# A nanobody meets a peptidase M56 protein

The target was a peptidase M56 domain-containing protein from Weeksellaceae, or possibly one domain of it. Its site combined helices and neighbouring loops, with aromatic side chains set among polar and charged ones.

Target sequence: MIIIWQWLLKNTKISGITLYPFILLRSPELRRNRILLNHEKIHLRQQLELLIVLFYVWYILEYLYWYLRLGNAHRAYQSISFEREAFSYEHDFNYLRKRKIWGFRKFIGKQAGA

The binder was a 123-residue nanobody, starting from this sequence: DVQLVESGGGLVQPGGSLRLSCAASGFTSDISSLSWFRQAPGKEREFIGAINLIVDETYYADSEKGRFTISRDNSKNTLYLQMNSLRPEDTAVYYCAARRFYSPDYDDYYGYWGQGTLVTVSS

Computed backbone of the complex, before any changes:
């Protein structure tokens, strides 16, 4: 389900964020961005597979791991396995139909730009 | 920052072919995909297709089937659009765009845009 939550997101650089079962968008215009929505739908699947809480724990731990290794917040974000899966397949609108369970595993331990 | 420069536009007769190039320079590690768009006079900007740089795969808009081919060179810093069987309706300014990994923009999902190259298809 898609929710426009400008109040929460207006002070951030985040265009959209996934909080199962919801996709929160910063502005109404972003509903037309099919690639952004597919990106966030991939995160919905990831969150469901990891029972939501485990997803966030894993996400934070991966972020901290890469931040400590790379010293750069952007590069750490880019290296998180969940994000690398989402960016890799955001243009493939059939990906979620063919996605294997825990599809992000292919990206674990892979630095952005590899 | 990333700079995108399109080239290869010009005047071509109907049925002709043209190859557009988009040279990317700067800190290109920030980019997850490269895309082609076009905007005909009086129309909205139209997505043509993209290449995802992470998995090195191409994707095309449903409306573009068989006439246009997207590729890149071995350096991965140049994006190409091969256009075949051109028609007057293909007359437009063609743009290259880059998708950032971290894209905060309001209405512009793509963080970097070129200035465009004009393609005119006329007899």
């Amino acid at each position: 389900m898609i929710i426009i939550w400008q109040w929460l997101l207006k002070n951030t650089k985040i265009s959209g964020i996934t909080l199962y079962p919801f996709i929160l968008l910063r502005s109404p215009e972003l509903r037309r961005n099919r690639i952004l929505l597919n990106h966030e739908k991939i995160h919905l699947r990831q969150q469901l597979e990891l029972l939501i809480v485990l997803f966030y724990v894993w996400y934070i731990l991966e972020y901290l791991y890469w931040y400590l290794r790379l010293g750069n917040a952007h590069r750490a974000y880019q290296s998180i396995s969940f994000e690398r899966e989402a960016f890799s397949y955001e243009h493939d609108f059939n990906y979620l139909r063919k996605r294997k369970i825990w599809g992000f595993r292919k990206f674990i331990g892979k630095q952005a730009g590899a | 920052d990333v700079q995108l420069v399109e080239s290869g536009g010009g005047l071509v007769q109907p049925g002709g072919s043209l190859r557009l190039s988009c040279a990317a320079s700067g800190f290109t590690s920030d980019i997850s995909s490269l895309s082609w768009f076009r905007q005909a006079p009086g129309k909205e900007r139209e997505f043509i297709g993209a290449i995802n740089l992470i998995v090195d795969e191409t994707y095309y808009a449903d409306s573009e089937k068989g006439r246009f081919t997207i590729s890149r060179d071995n350096s991965k810093n140049t994006l190409y659009l091969q256009m075949n069987s051109l028609r007057p309706e293909d007359t437009a300014v063609y743009y290259c765009a880059a998708r950032r990994f971290y894209s905060p923009d309001y209405d512009d999902y793509y963080g970097y845009w070129g200035q465009g190259t004009l393609v005119t298809v006329s007899s």

Every verdict on binding here came from assessing predicted interfaces, so neither structures nor outcomes were measured. Each mutant was compared with the parent, the best design up to that point, and replaced it only by ranking better. Numbering is sequential along each chain, not an antibody scheme, and residues belong to the nanobody unless marked as the target's.

## The loops around target Phe87 and His91

F101V, in CDR3, ranked worse. Phe101 had rested against target Gln78 and Phe87, whereas the valine mutant could not be placed with confidence. A short, branched side chain probably could not cover the surface that the ring had reached.

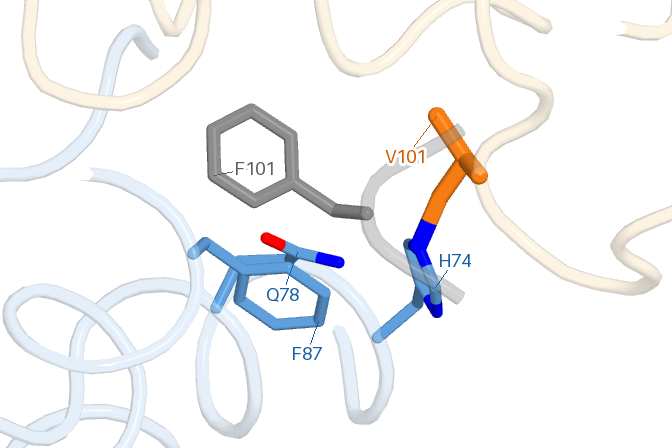
F101V is shown with the old side chain in gray, the new one in orange, and target His74, Gln78 and Phe87 in blue. The close-ups each come from a single predicted structure, whose polar contacts are dashed; the description keeps to bonds found in a majority of the models.

The CDR1 mutation S32N also ranked worse. Ser32 had sat against target Phe87, and asparagine left the binding mode uncertain. There may have been too little room for an amide beside that ring.

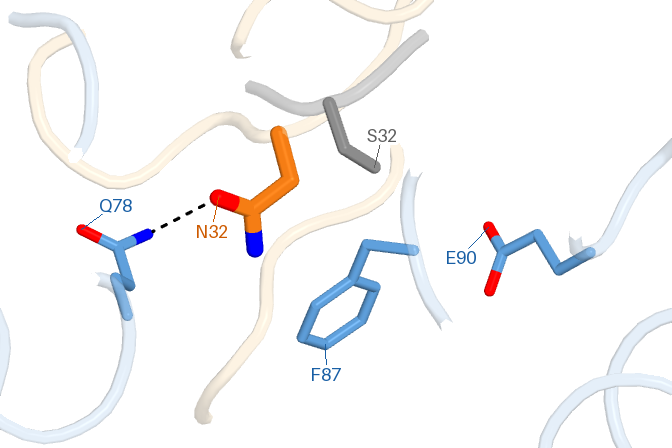
S32N is shown with target Gln78, Phe87 and Glu90.

F101Y ranked about the same, so phenylalanine stayed. Tyrosine kept the packing on target Gln78 and Phe87, and added contacts elsewhere, including a hydrogen bond from Asp30 to target His74, brought no clear benefit. Set beside valine, this suggested that the ring mattered and the hydroxyl was merely tolerated.

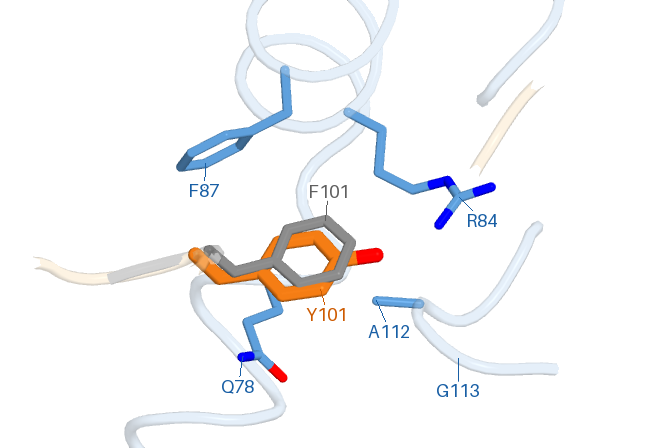
F101Y appears with target Gln78, Arg84, Phe87, Ala112 and Gly113.

In CDR2, N52S ranked better and became the parent. Asn52 had hydrogen-bonded to the backbone of target Phe87 and Ser88; serine gave up those bonds but still touched Ser88. Meanwhile Ile54 reached target Arg84 and Phe107, and framework Phe47 met target His91. The smaller residue may have let its neighbours settle closer, outweighing the lost bonds.

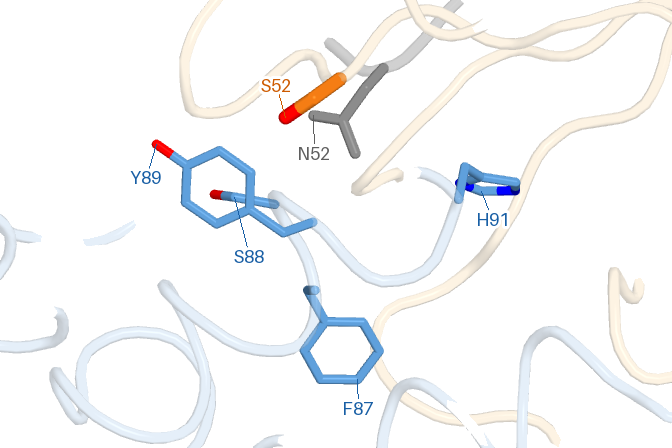
N52S is shown with target Phe87, Ser88, Tyr89 and His91.

A50M, in the same loop, ranked worse. Methionine lay against target His91 as alanine had, but Phe47 lost that histidine, Ser52 left target Ser88, and Asp30 no longer bonded to target Gln78. Despite new backbone hydrogen bonds elsewhere, the added bulk seemed to disturb the fit.

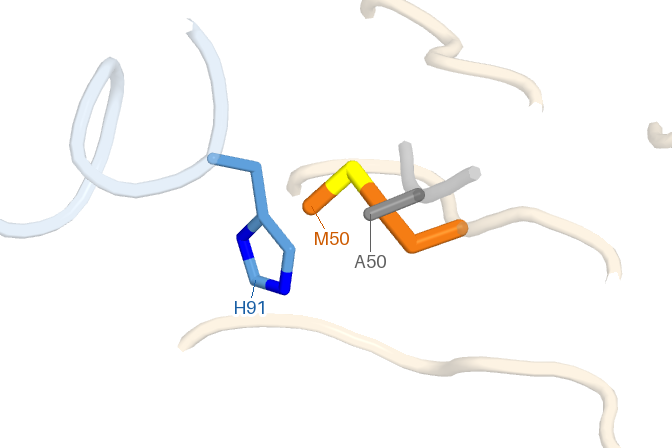
A50M is shown beside target His91.

Together, I54P in CDR2 and F101M in CDR3 ranked far worse. Ile54 had covered target Arg84, Phe87, Ser88 and Phe107, while Phe101 had lain against target Gln78 and Phe87. No reliable complex emerged for the mutant. Proline may have distorted its loop, and methionine lacks a flat ring, but their effects could not be separated.

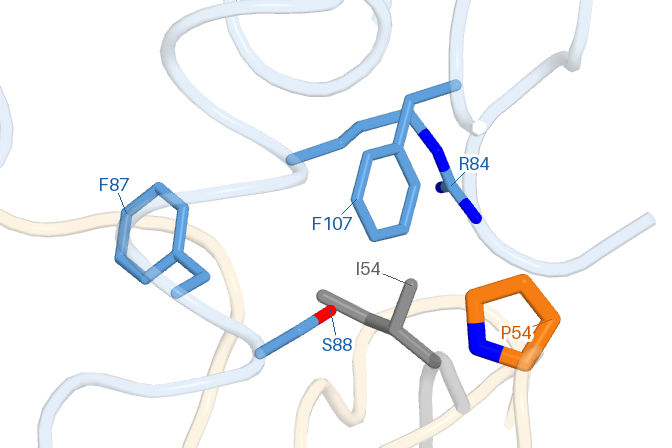
I54P appears with target Arg84, Phe87, Ser88 and Phe107.

## Along CDR3

Y110V left the ranking essentially unchanged and was not kept. Tyr110 had hydrogen-bonded to target His91, whereas valine found no lasting partner, and Tyr109 lost its hold on target Ile35 and Glu90. The framework may have compensated, as Phe37 and Phe47 both gained packing on target Ile35.

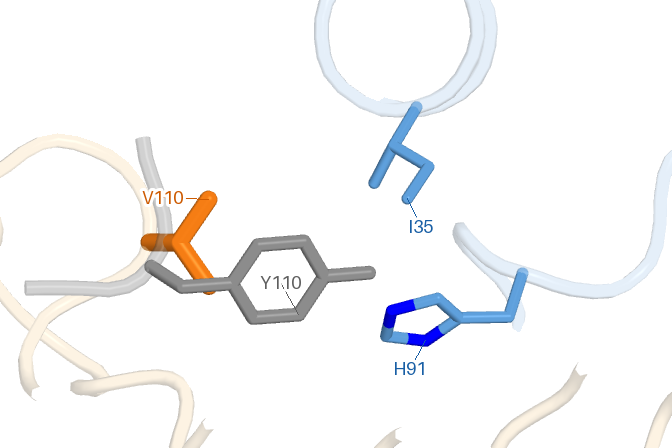
Y110V is shown with target Ile35 and His91.

The mutant carrying R99Y and P104D ranked far worse. In the parent, Arg99 lay against target Phe87 and formed a salt bridge with target Glu90, while Pro104 touched target Lys13. The mutant had no trustworthy placement. Losing the charge pair, loosening the loop by removing proline, or both could have been responsible.

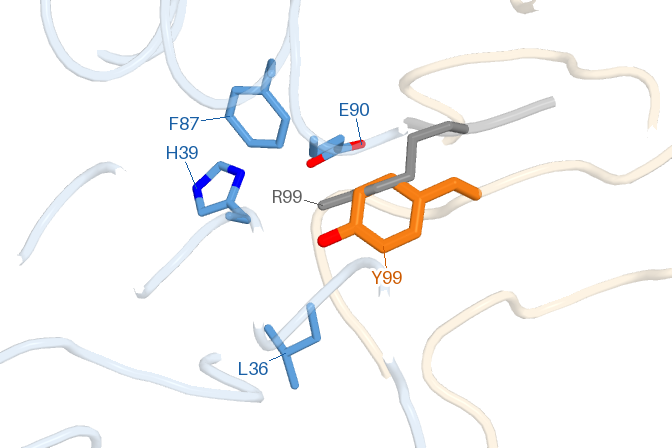
R99Y appears with target Leu36, His39, Phe87 and Glu90.

With S103P, the design ranked better, and the mutation was carried forward. Serine had only grazed target Lys13 and Ser15, but proline settled against target Tyr77. The backbones of Phe101 and Asp105 also gained hydrogen bonds to target Gln78 and Ser15, respectively. Proline packs well on aromatic rings and restricts the backbone, so it may have both supplied a contact and steadied the loop.

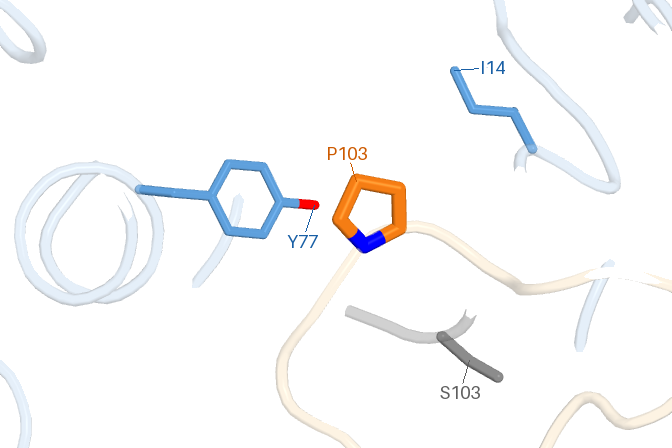
S103P is shown with target Ile14 and Tyr77, with the old binder laid onto the new pose.

Pairing S33A in CDR1 with Y102S in CDR3 ranked better, and both entered the parent. Position 33 had little contact before or after. Tyr102 had leaned on target His74, while serine only brushed target Tyr77 and Phe87. Arg99 gained packing on target Glu90 and His91, although Tyr109 lost its hydrogen bond to that glutamate. Trimming side chains may have helped the loops seat themselves, but neither mutation could be credited alone.

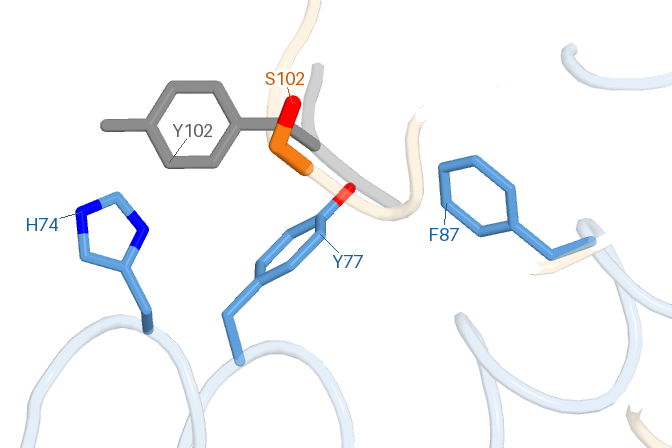
Y102S appears with target His74, Tyr77 and Phe87.

D105E ranked level with the parent and was set aside. The backbone hydrogen bond from Asp105 to target Ser15 gave way to glutamate packing on target Lys13, and Asp30 gained a salt bridge with target Arg75. Lengthening the acid apparently traded contacts of similar worth.

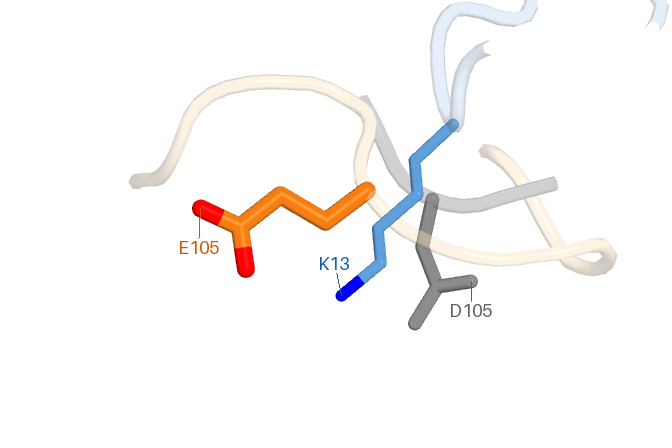
D105E is shown beside target Lys13.

## The helical face and its rim

Back in CDR2, I54L ranked about the same, leaving isoleucine in place. Leucine preserved the packing on target Phe87 and Ser88 and added target Arg84, while Ser52 bonded to the backbone of target Ser88. This patch seemed to accept either branching pattern in a hydrophobic side chain of that size.

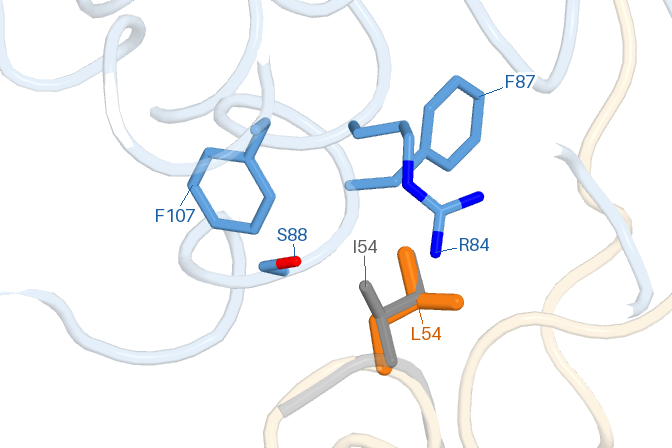
I54L appears with target Arg84, Phe87, Ser88 and Phe107.

F101Q ranked worse. By now Phe101 spanned target Tyr77, Gln78, Glu83, Arg84 and Phe87. Glutamine retained the backbone hydrogen bond to target Gln78 but packed only on that residue and Phe87. A narrow, polar side chain was probably a poor substitute for a broad ring, in keeping with the valine and tyrosine results.

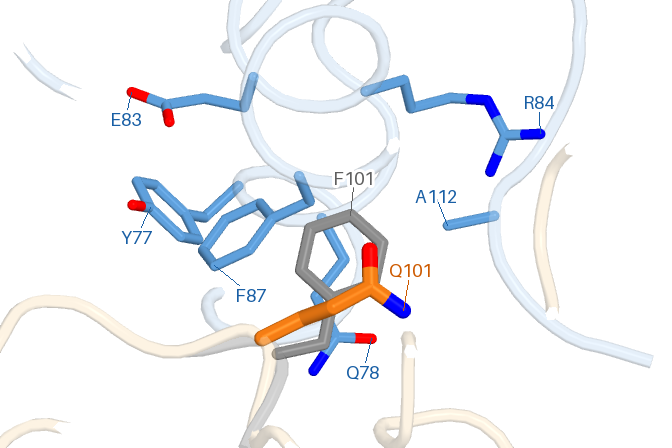
F101Q is shown with target Tyr77, Gln78, Glu83, Arg84, Phe87 and Ala112.

Near the start of CDR3, R99H ranked worse too. Arginine had stretched across target Phe87, Glu90 and His91, pairing its charge with the glutamate. Histidine still touched target Phe87 but offered Glu90 only a hydrogen bond. Being shorter and mostly neutral, it likely lacked both the reach and the charge suited to this spot.

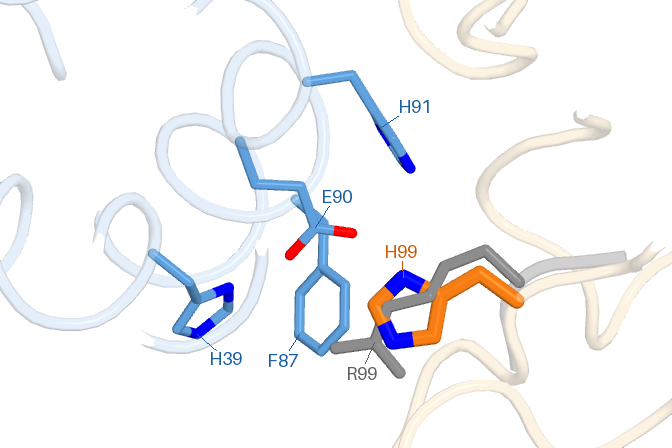
R99H appears with target His39, Phe87, Glu90 and His91.

Combining R99V with Y106T, both in CDR3, gave a mutant that ranked worse. Valine stayed on target Phe87 without the salt bridge. Threonine exchanged tyrosine's packing on target Arg26 for a backbone hydrogen bond to target Ser15, and Phe37 and Phe47 slipped off target Ile35. The missing charge was a plausible cause, given R99H, though Y106T may have contributed.

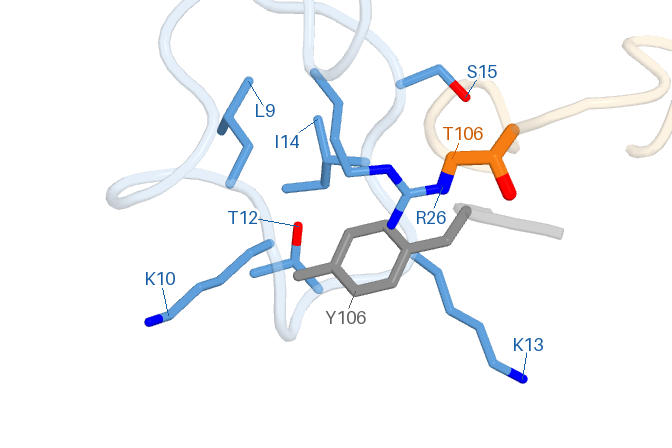
Y106T is shown with target Lys13, Ile14, Ser15, Arg26 and nearby residues.

E57L, in CDR2, made no real difference to the ranking and was not adopted. Glutamate and leucine each merely skimmed target Tyr89, so the position was probably too peripheral for its chemistry to matter much.

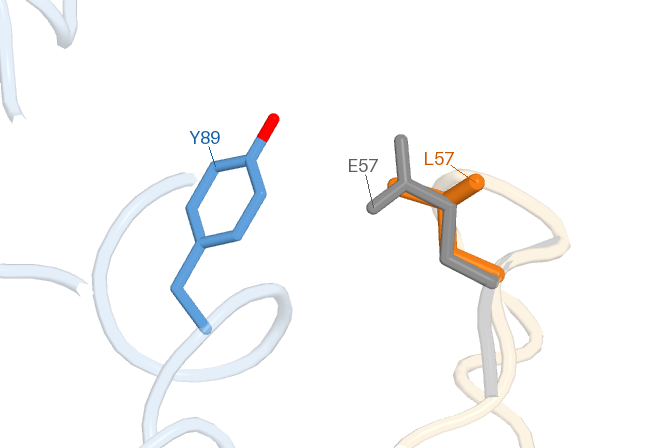
E57L is shown beside target Tyr89.

## The whole interface

The best design carried S33A, N52S, Y102S and S103P. It ranked far better than the start, and its interface was predicted with confidence.

Final sequence: DVQLVESGGGLVQPGGSLRLSCAASGFTSDISALSWFRQAPGKEREFIGAISLIVDETYYADSEKGRFTISRDNSKNTLYLQMNSLRPEDTAVYYCAARRFSPPDYDDYYGYWGQGTLVTVSS

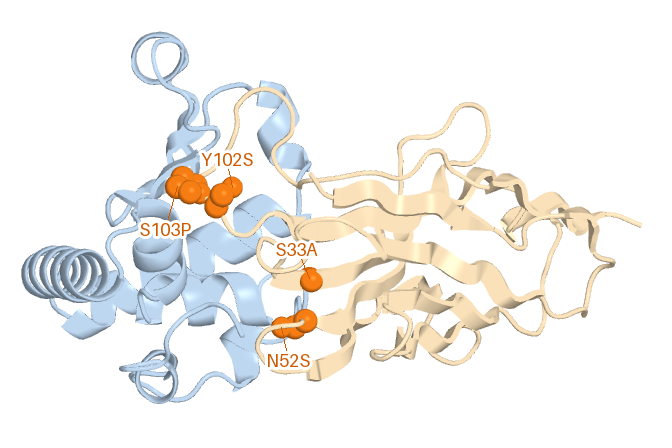
The final complex is shown with the target in pale blue, the binder in pale orange, and side chains that differ from the start as orange spheres.

Against this target, the predictions favored a binder that surrounded target Phe87. That meant an aromatic ring at position 101, also lying against target Gln78, and arginine at 99 to pair with target Glu90. Isoleucine or leucine suited position 54, and proline at 103 suited target Tyr77. Framework Phe37 and Phe47 extended the modelled interface over target Ile35, though neither was varied.

Around these contacts, the predictions favored small side chains: serine at 32 and 52, alanine at 50, and, tested only as a pair, alanine at 33 with serine at 102. Positions 57, 105 and 110 tolerated the substitutions tried. The changes to avoid, for predicted binding, were adding bulk at 32 or 50, removing the ring at 101, and giving up the long, positively charged side chain at 99.